Substitutions in an antibody Fv against a flavin reductase domain protein

Target, an FMN-binding flavin reductase domain protein from Pseudomonadota: MSQDTQPTSAIDDFKHAMRRLTATVSLVTTIEGENRYGMVATAVCSLGVAPPSLLISVAHTASLHDPLMRSRRFGVNMLSTEQSFLVGPFSGMVKGKERFAFGEWIRSCHGLPRLLGAQASVFCDVAQTFEHSGHTVVIGTVIETIYQDAIRPLLYENGRFVRSEVLESAPIANR

Starting Fv: VH: QVQLVQSGAEVKKPGASVKVSCKASGYSYTTYTIHWVRQAPGQGLEWMGYINPRSGSTKYNEKFRGKATMTSDTSASTAYMELSSLRSDDTAVYYCARRNPWESGFAYWGQGTTVTVSS VL: DIVMTQSPSTLSASVGDRVTITCKASQDIYDALAWYQQKPGKAPKLLISDADRLASGVPSRFSGSGSGTEFTLTISSLQPDDFATYFCQQVYNLPLTFGQGTKLEIK

The predicted pose of the binder on its target:
């Protein structure tokens, strides 16, 4: 057997590298008719401010994918540390609409599922989509934003859920 | 049928503490957040905060931080709110309440617990 | 905090009257507003969710309207059972806040 306990490949190296890329844990949501969809996501990125916009990545196999493509609207609900209990239900441990029995859900300005008490919720119209390797990248133009003054984000890092800590200010260096 | 049944009325002296209970039945207790709302005599309603029974996570209205402590006993399907260092202006009716999913309002309320703080 | 202001504070009306109660929010809350009825010695009862959605079991003479910053509760034909205090509540952002209440008295 020529491998040691951890064989190296481009895929394995990439996975190890991504464990170091800390990300906010969010719930991406959409609605189609009376059917509500939601999933855990960490692939959320601010894109620009004129207009306010962001992007997400959605696997073609996600139950939310096709409904989102048809409804052309979505929400991003950034979780607080107190909301880590939502990750399981929205990662597939609870089926379909039953997952929304976990957490405090209300409607946004366009009827999208909105998590009360989230760190922030951002609601978008789909502006553009493109596909790559079994995923759709979705660019959204922001139509509504809500946020909490206190910042206590739920983070994903090295396969674990963590919290943030404010660093003390560095001394002002000579300019 | 969803029911929230609260503990009985309390009369306390200033400086004491009180623990109000809210027993839930007719639903899966850990599925829904329990909110607490107070109503002082002749006044309106004030939201105090909530507790998620599954995680024990709480959120307080800043006005009540340090005054109220919310806890939950999942084995008894009961939420608690303790008020410390009672003052006469803590005299109020205290309610627990729960929302339905997708609805903005509190669909279910406890009957209320009157706490009287007399000097 | 989002301040909810109701008007009027007290309203006198007769059975059969059409009654309106107004609630104003200090910022845009879209439709995230609920209305409650409270009788003396009783817990509040939910009437309306999402500004205009009638709660289960509530008579159709109750209706809600409005969005953004101004909201109205209407009772189309006042009945003796409608004798109560009414509260609006915003559910848009924490802390959740209520209007100060409107007492509806029978003339």
């Amino acid at each position: 057997m020529s491998q040691d306990t951890q064989p190296t490949s481009a895929i394995d190296d990439f996975k190890h590298a991504m464990r170091r890329l800390t990300a906010t844990v969010s719930l991406v949501t959409t609605i189609e008719g009376e059917n509500r969809y939601g999933m855990v996501a960490t692939a959320v990125c601010s894109l620009g401010v004129a207009p306010p916009s962001l992007l997400i990545s959605v696997a073609h196999t996600a139950s939310l994918h096709d409904p989102l493509m048809r409804s052309r609207r979505f929400g991003v609900n950034m979780l607080s540390t107190e909301q880590s209990f939502l990750v399981g239900p929205f990662s597939g441990m609870v089926k379909g609409k039953e997952r929304f029995a976990f957490g405090e859900w209300i409607r946004s300005c366009h009827g999208l599922p909105r998590l009360l008490g989230a760190q922030a919720s951002v609601f978008c119209d789909v502006a553009q989509t493109f596909e790559h390797s079994g995923h759709t990248v979705v660019i959204g133009t922001v139509i509504e934003t809500i946020y909490q003054d206190a910042i206590r984000p739920l983070l994903y890092e090295n396969g674990r859920f963590v919290r943030s800590e404010v660093l003390e200010s560095a001394p002002i260096a000579n300019r | 049928q969803v029911q929230l049944v609260q503990s009985g009325a309390e009369v306390k002296k200033p400086g004491a503490s009180v623990k109000v209970s809210c027993k839930a039945s007719g639903y899966s207790y850990t599925t829904y957040t329990i909110h607490w709302v107070r109503q002082a005599p002749g006044q309106g309603l004030e939201w105090m905060g909530y507790i998620n029974p599954r995680s024990g996570s709480t959120k307080y209205n800043e006005k009540f931080r340090g005054k109220a402590t919310m806890t939950s006993d999942t084995s008894a399907s009961t939420a608690y709110m303790e008020l410390s260092s009672l003052r006469s202006d803590d005299t109020a009716v205290y309610y627990c309440a729960r929302r339905n999913p997708w609805e903005s309002g509190f669909a279910y309320w406890g009957q209320g617990t009157t706490v009287t703080v007399s000097s | 905090d989002i301040v909810m202001t109701q008007s009027p504070s007290t309203l006198s009306a007769s059975v059969g009257d059409r009654v309106t109660i107004t609630c104003k929010a200090s910022q845009d809350i879209y439709d995230a507003l609920a209305w409650y009825q409270q009788k003396p010695g009783k817990a509040p009862k939910l009437l309306i969710s999402d500004a205009d959605r009638l709660a289960s079991g509530v008579p159709s003479r109750f209706s809600g309207s409005g969005s953004g910053t101004e909201f109205t509760l209407t009772i189309s034909s006042l009945q003796p059972d409608d004798f109560a205090t009414y509260f609006c509540q915003q559910v848009y952002n924490l802390p959740l806040t209520f209007g100060q209440g409107t007492k509806l008295e029978i003339k």

The site centers on target residues F100 to G117, which span helix, strand and loop, with R36, E82, F85 and E144 to Q148 alongside. It mixes charged side chains such as E104 and R107 with nonpolar ones such as L116 and I146. Binder residues carry HC (heavy chain) or LC (light chain) and are numbered sequentially along each chain; unprefixed residues are the target's. All structures and outcomes here come from computation rather than measurement.

1. Incorporating L to Y at LC position 96 is predicted to reduce affinity. In CDR-L3, both side chains rest against L116. The larger, more polar tyrosine finds no new partner and may fit the space less well. Leucine stays.

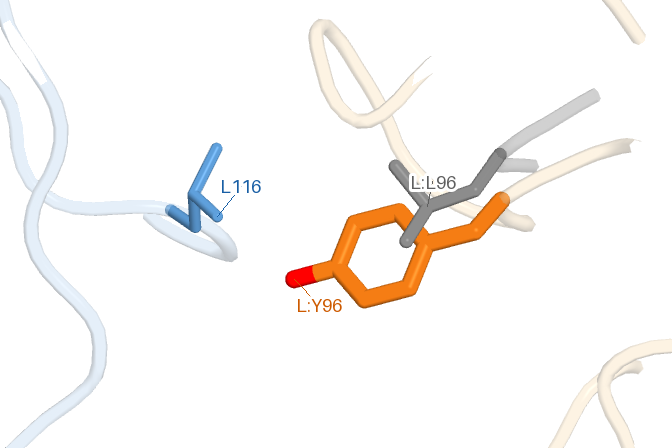
L to Y at LC position 96, with the old side chain in gray, the new one in orange and target L116 in blue. Each close-up shows one of several predicted models, with close polar atoms joined by dashes; some don't hold up in repeat predictions, and the text doesn't count them.

2. W to V at HC position 102 is evaluated for its effect on binding, and the computed call is unfavorable. This CDR-H3 tryptophan lies against R36, R107 and P113, whereas valine holds no lasting contact. A short, branched side chain probably cannot span that surface. Tryptophan stays.

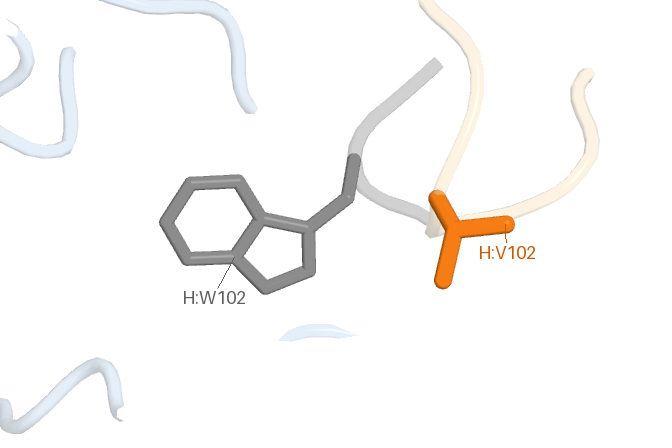
W to V at HC position 102, with the old binder overlaid on the new pose and no target residue near enough to draw.

3. T to R at HC position 33 is expected to weaken binding sharply. The CDR-H1 threonine sits against E104. Arginine could in principle pair with that acid, but the variant cannot be placed reliably, so crowding is only a possible explanation. Threonine stays.

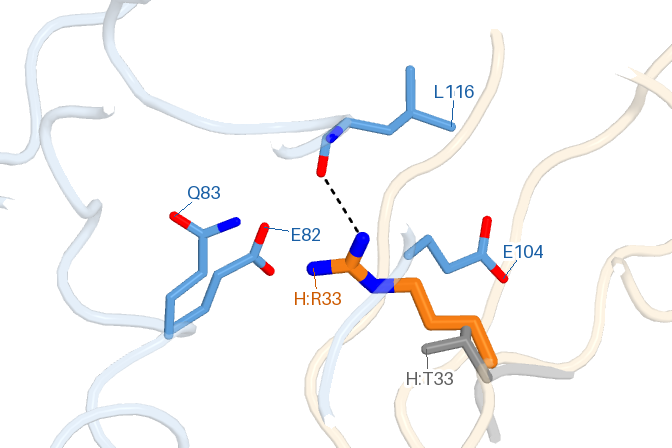
T to R at HC position 33, with target E82, Q83, E104 and L116.

4. Note re L to S at LC position 94: predicted affinity stays about as is. This CDR-L3 position gives up its packing on L116 and G117, and the pose shifts. The HC H35 hydrogen bond to E104 and CDR-H2 contacts with F85 and F102 are lost. New hydrogen bonds, from the HC T33 backbone to E104 and from HC S55 to E82, may compensate. The substitution is not kept.

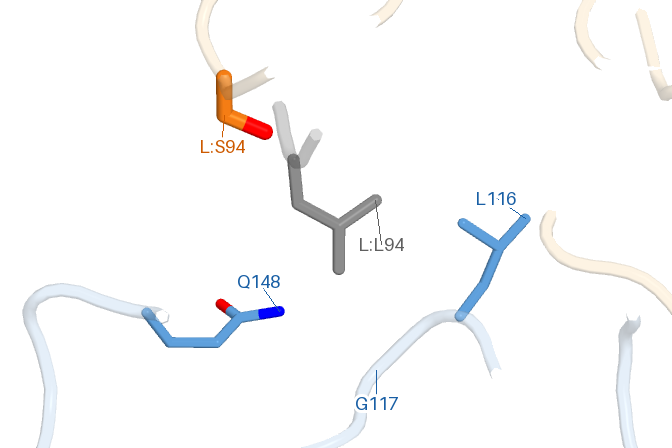
L to S at LC position 94, with target L116, G117 and Q148.

5. Modelled binding after T to P at HC position 31 is stronger. Threonine in CDR-H1 meets A101, and proline keeps that contact while also reaching F102. Its nonpolar ring plausibly suits this hydrophobic patch, and its restricted backbone may steady the loop. This variant becomes the parent sequence, the base for subsequent comparison.

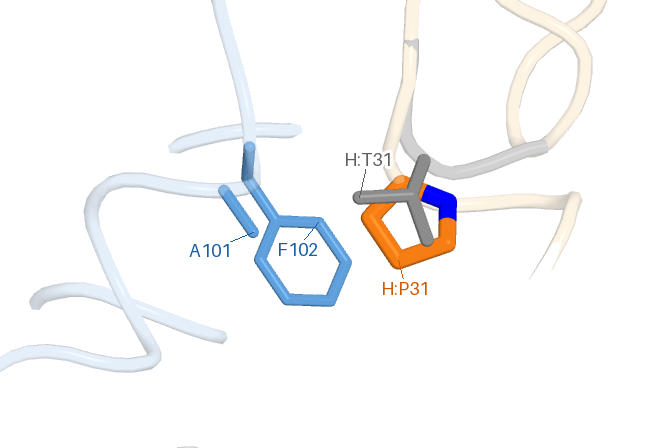
T to P at HC position 31, with target A101 and F102.

6. Incorporating Y to D at LC position 92 is predicted to reduce affinity greatly. The CDR-L3 backbone still hydrogen-bonds to R114, and aspartate adds a salt bridge to it. However, packing against I146 disappears, as does a backbone hydrogen bond between HC W102 and W105. The charge pair apparently cannot repay these losses. Tyrosine stays.

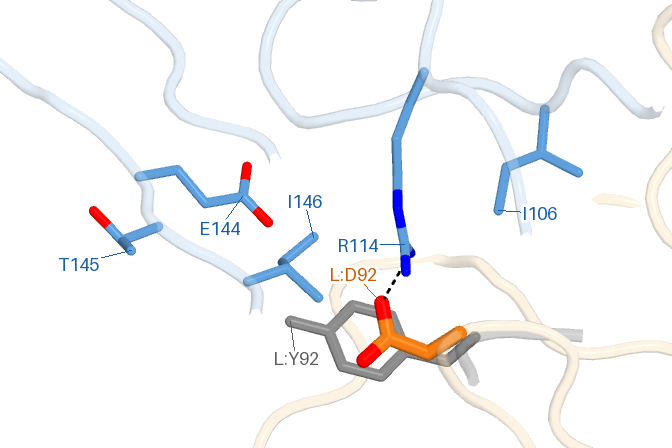
Y to D at LC position 92, with target R114, E144 and I146.

7. T to S at HC position 33 is evaluated, and the computed call is neutral. Serine remains against E104 and adds a hydrogen bond to it, while HC Y50 also settles against E104. These additions bring no clear gain, and either small hydroxyl residue seems to fit. The parent sequence is unchanged.

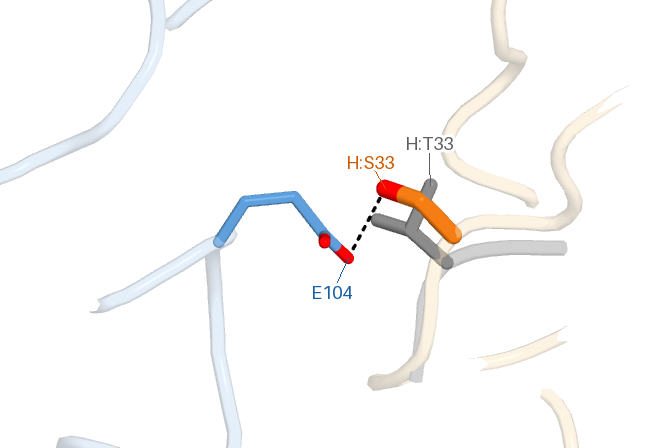
T to S at HC position 33, with target E104.

8. V to A at LC position 91 is expected to leave binding much as it is. Both CDR-L3 side chains only graze I106, R114 and L116, so trimming probably costs little. Elsewhere, R107 gains a salt bridge with LC D31 and packing with LC D50, without evident benefit. Valine stays.

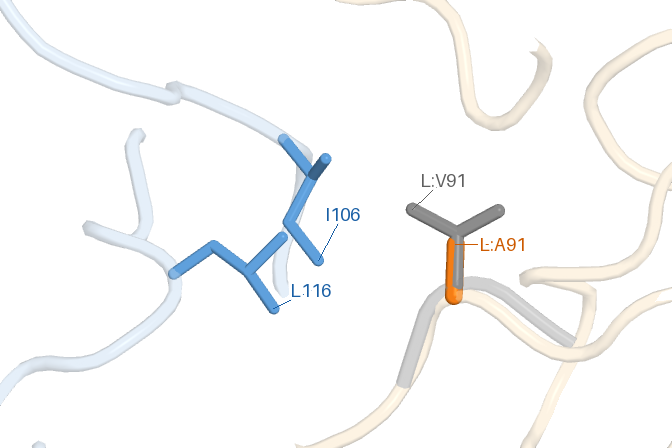
V to A at LC position 91, with target I106 and L116.

9. Note re Y to L at HC position 32: modelled affinity is about unchanged. Leucine loses the CDR-H1 tyrosine's contact with A101, and packing also lapses for HC P31 on F102, HC N52 on F85 and HC S57 on E82. A new salt bridge from framework HC R65 to E82 and packing of HC R99 on E104 may offset this. Tyrosine is retained.

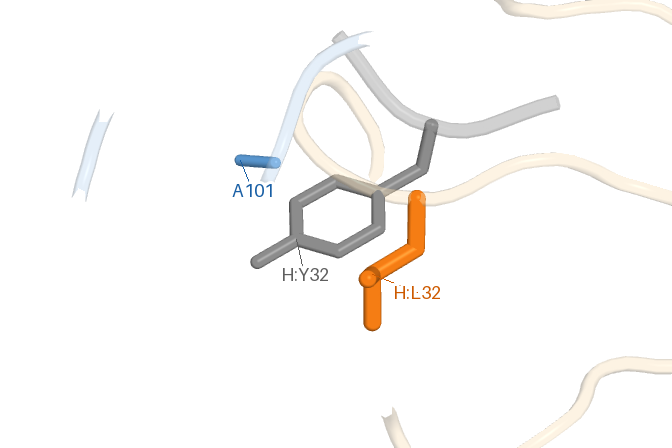
Y to L at HC position 32, with target A101.

10. Predicted binding after R to L at HC position 99 is much weaker. The CDR-H3 arginine forms a salt bridge with E104 and a hydrogen bond to the W105 backbone. Leucine's side chain can do neither and merely brushes E104 and L116, which likely explains the drop. Arginine stays.

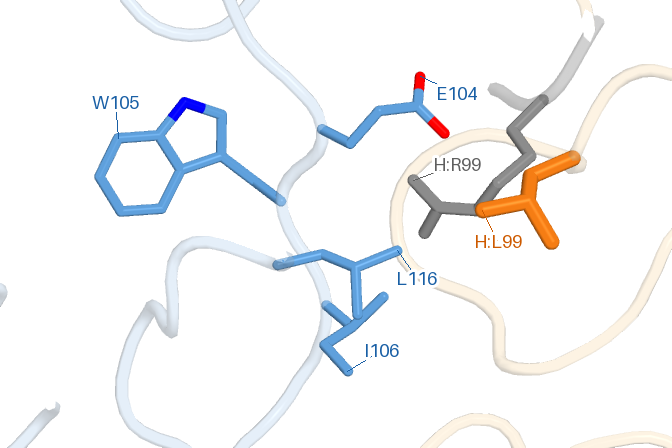
R to L at HC position 99, with target E104, W105, I106 and L116.

11. Incorporating W to F at HC position 102 is predicted to boost affinity. In the parent sequence, tryptophan contacts R36, I106 and P113 and shares a backbone hydrogen bond with W105. Phenylalanine preserves all of this and extends the packing to F100, W105 and R107, while LC D31 gains a salt bridge with R107. Given the valine result, the pocket seems to favor an aromatic ring, with the smaller ring seating better. This variant becomes the parent sequence.

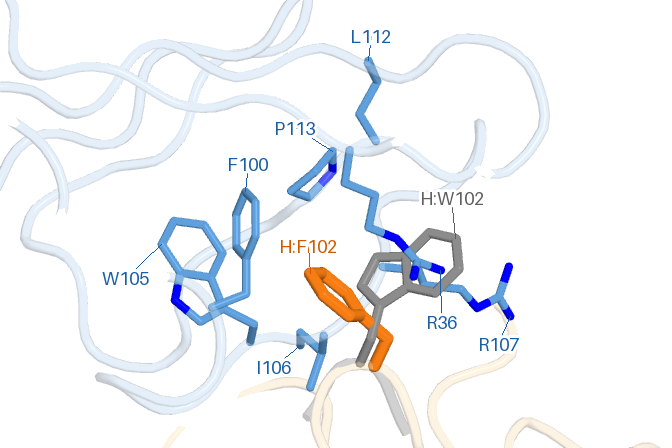
W to F at HC position 102, with target R36, F100, W105, I106, R107 and P113.

12. L to F at LC position 94 is evaluated, and the predicted effect is neutral. Phenylalanine keeps the L116 contact and adds G117, while HC S57 comes away from F85. Together with the serine result, this suggests a position tolerant of different sizes. Leucine stays.

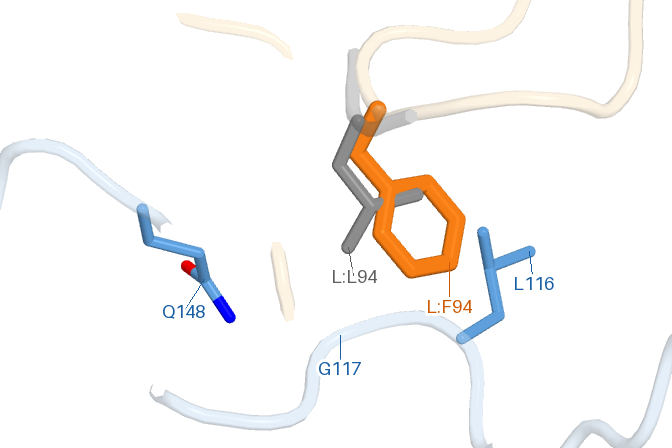
L to F at LC position 94, with target L116, G117 and Q148.

13. R to E at HC position 99 is expected to weaken binding severely. It removes the side chain that bonds to E104 and the W105 backbone, and no dependable pose emerges. Repulsion from E104 is plausible, though the leucine result suggests that losing arginine is costly in itself. The substitution is dropped.

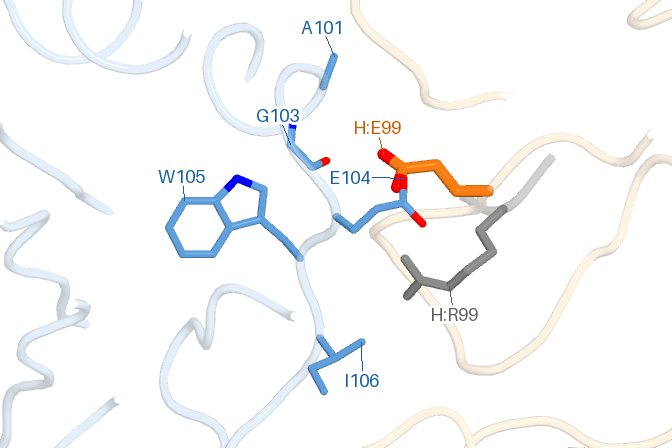
R to E at HC position 99, overlaid on the earlier design's pose, with target G103, E104, W105 and I106.

14. Note re N to Q at HC position 52: computed affinity remains about level. Both amides lie against F85 from CDR-H2, so the extra length appears tolerated. LC Y92 gains a hydrogen bond to E144, and HC S57 loses its F85 contact. Asparagine stays.

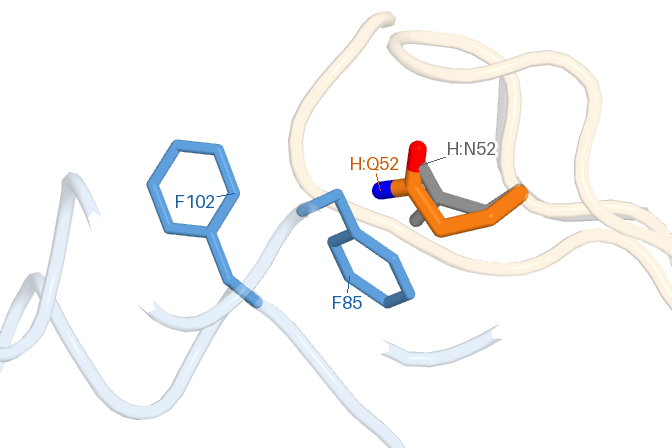
N to Q at HC position 52, with target F85 and F102.

15. Modelled binding after L to W at LC position 96 is far weaker. Leucine now only skims L116. Tryptophan makes fuller contact with it, but LC N93 loses its hydrogen bond to Q148. As with tyrosine, the ring may be too bulky for this part of CDR-L3. Leucine is retained.

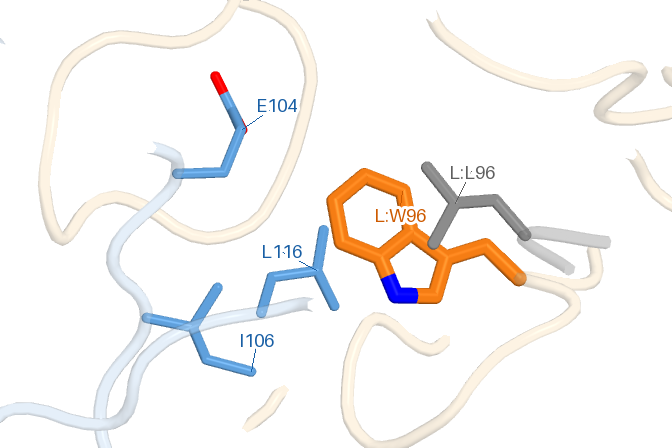
L to W at LC position 96, with target E104, I106 and L116.

16. Incorporating Y to I at HC position 50 is predicted to reduce affinity. The CDR-H2 tyrosine lightly touches E104 and L116, and isoleucine has no persistent target contact. Such faint contacts do not readily explain the loss. Tyrosine stays.

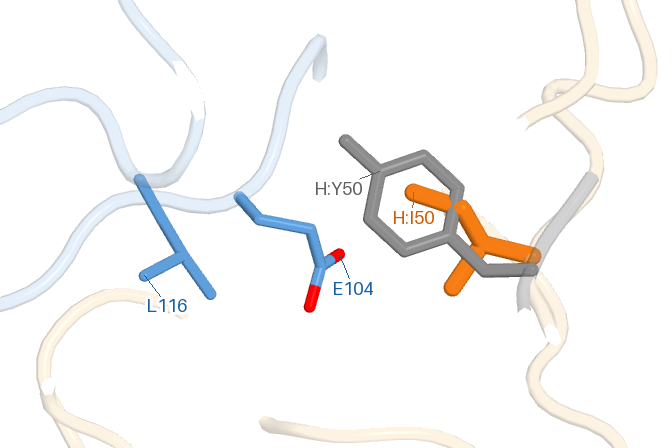
Y to I at HC position 50, with target E104 and L116.

17. D to I at LC position 31 is evaluated, and the computed call is neutral. The CDR-L1 salt bridge with R107 gives way to a glancing contact. It may be dispensable because LC D50 also pairs with R107 in the parent sequence. Aspartate stays.

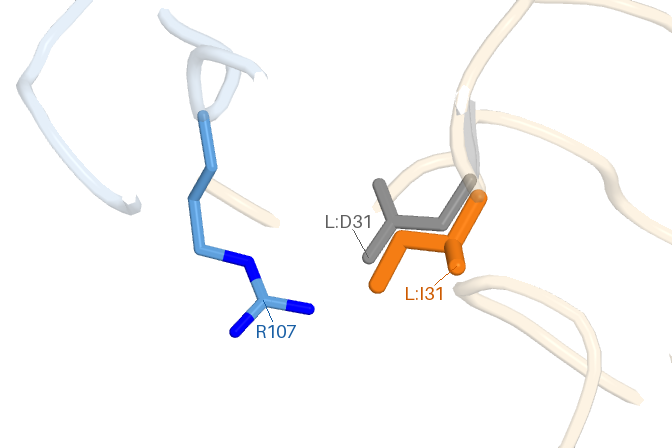
D to I at LC position 31, with target R107.

The best design carries T to P at HC position 31 and W to F at HC position 102. It is predicted to bind far better than the starting Fv, and its interface is modelled with confidence.

Final Fv: VH: QVQLVQSGAEVKKPGASVKVSCKASGYSYTPYTIHWVRQAPGQGLEWMGYINPRSGSTKYNEKFRGKATMTSDTSASTAYMELSSLRSDDTAVYYCARRNPFESGFAYWGQGTTVTVSS VL: DIVMTQSPSTLSASVGDRVTITCKASQDIYDALAWYQQKPGKAPKLLISDADRLASGVPSRFSGSGSGTEFTLTISSLQPDDFATYFCQQVYNLPLTFGQGTKLEIK

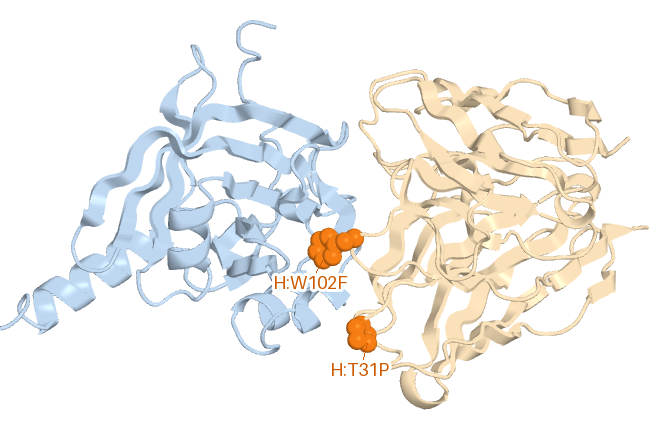
The final complex, with the target in pale blue, the binder in pale orange and the substituted HC P31 and HC F102 side chains as orange spheres.

Against this target, the predictions favor an aromatic ring at HC position 102, preferably phenylalanine, among R36, F100, W105, I106, R107 and P113. They also favor arginine at HC 99 for E104 and the W105 backbone, proline at HC 31 against A101 and F102, and tyrosine at LC 92 against I146. Around these, the preferred residues are threonine or serine at HC 33, tyrosine at HC 50 and leucine at LC 96. HC positions 32 and 52 and LC positions 31, 91 and 94 tolerate the substitutions tried, without predicted gain.

The predictions disfavor leucine or glutamate at HC 99, valine at HC 102, arginine at HC 33, isoleucine at HC 50, large aromatics at LC 96, and trading the ring at LC 92 for an acid, even one that forms a salt bridge.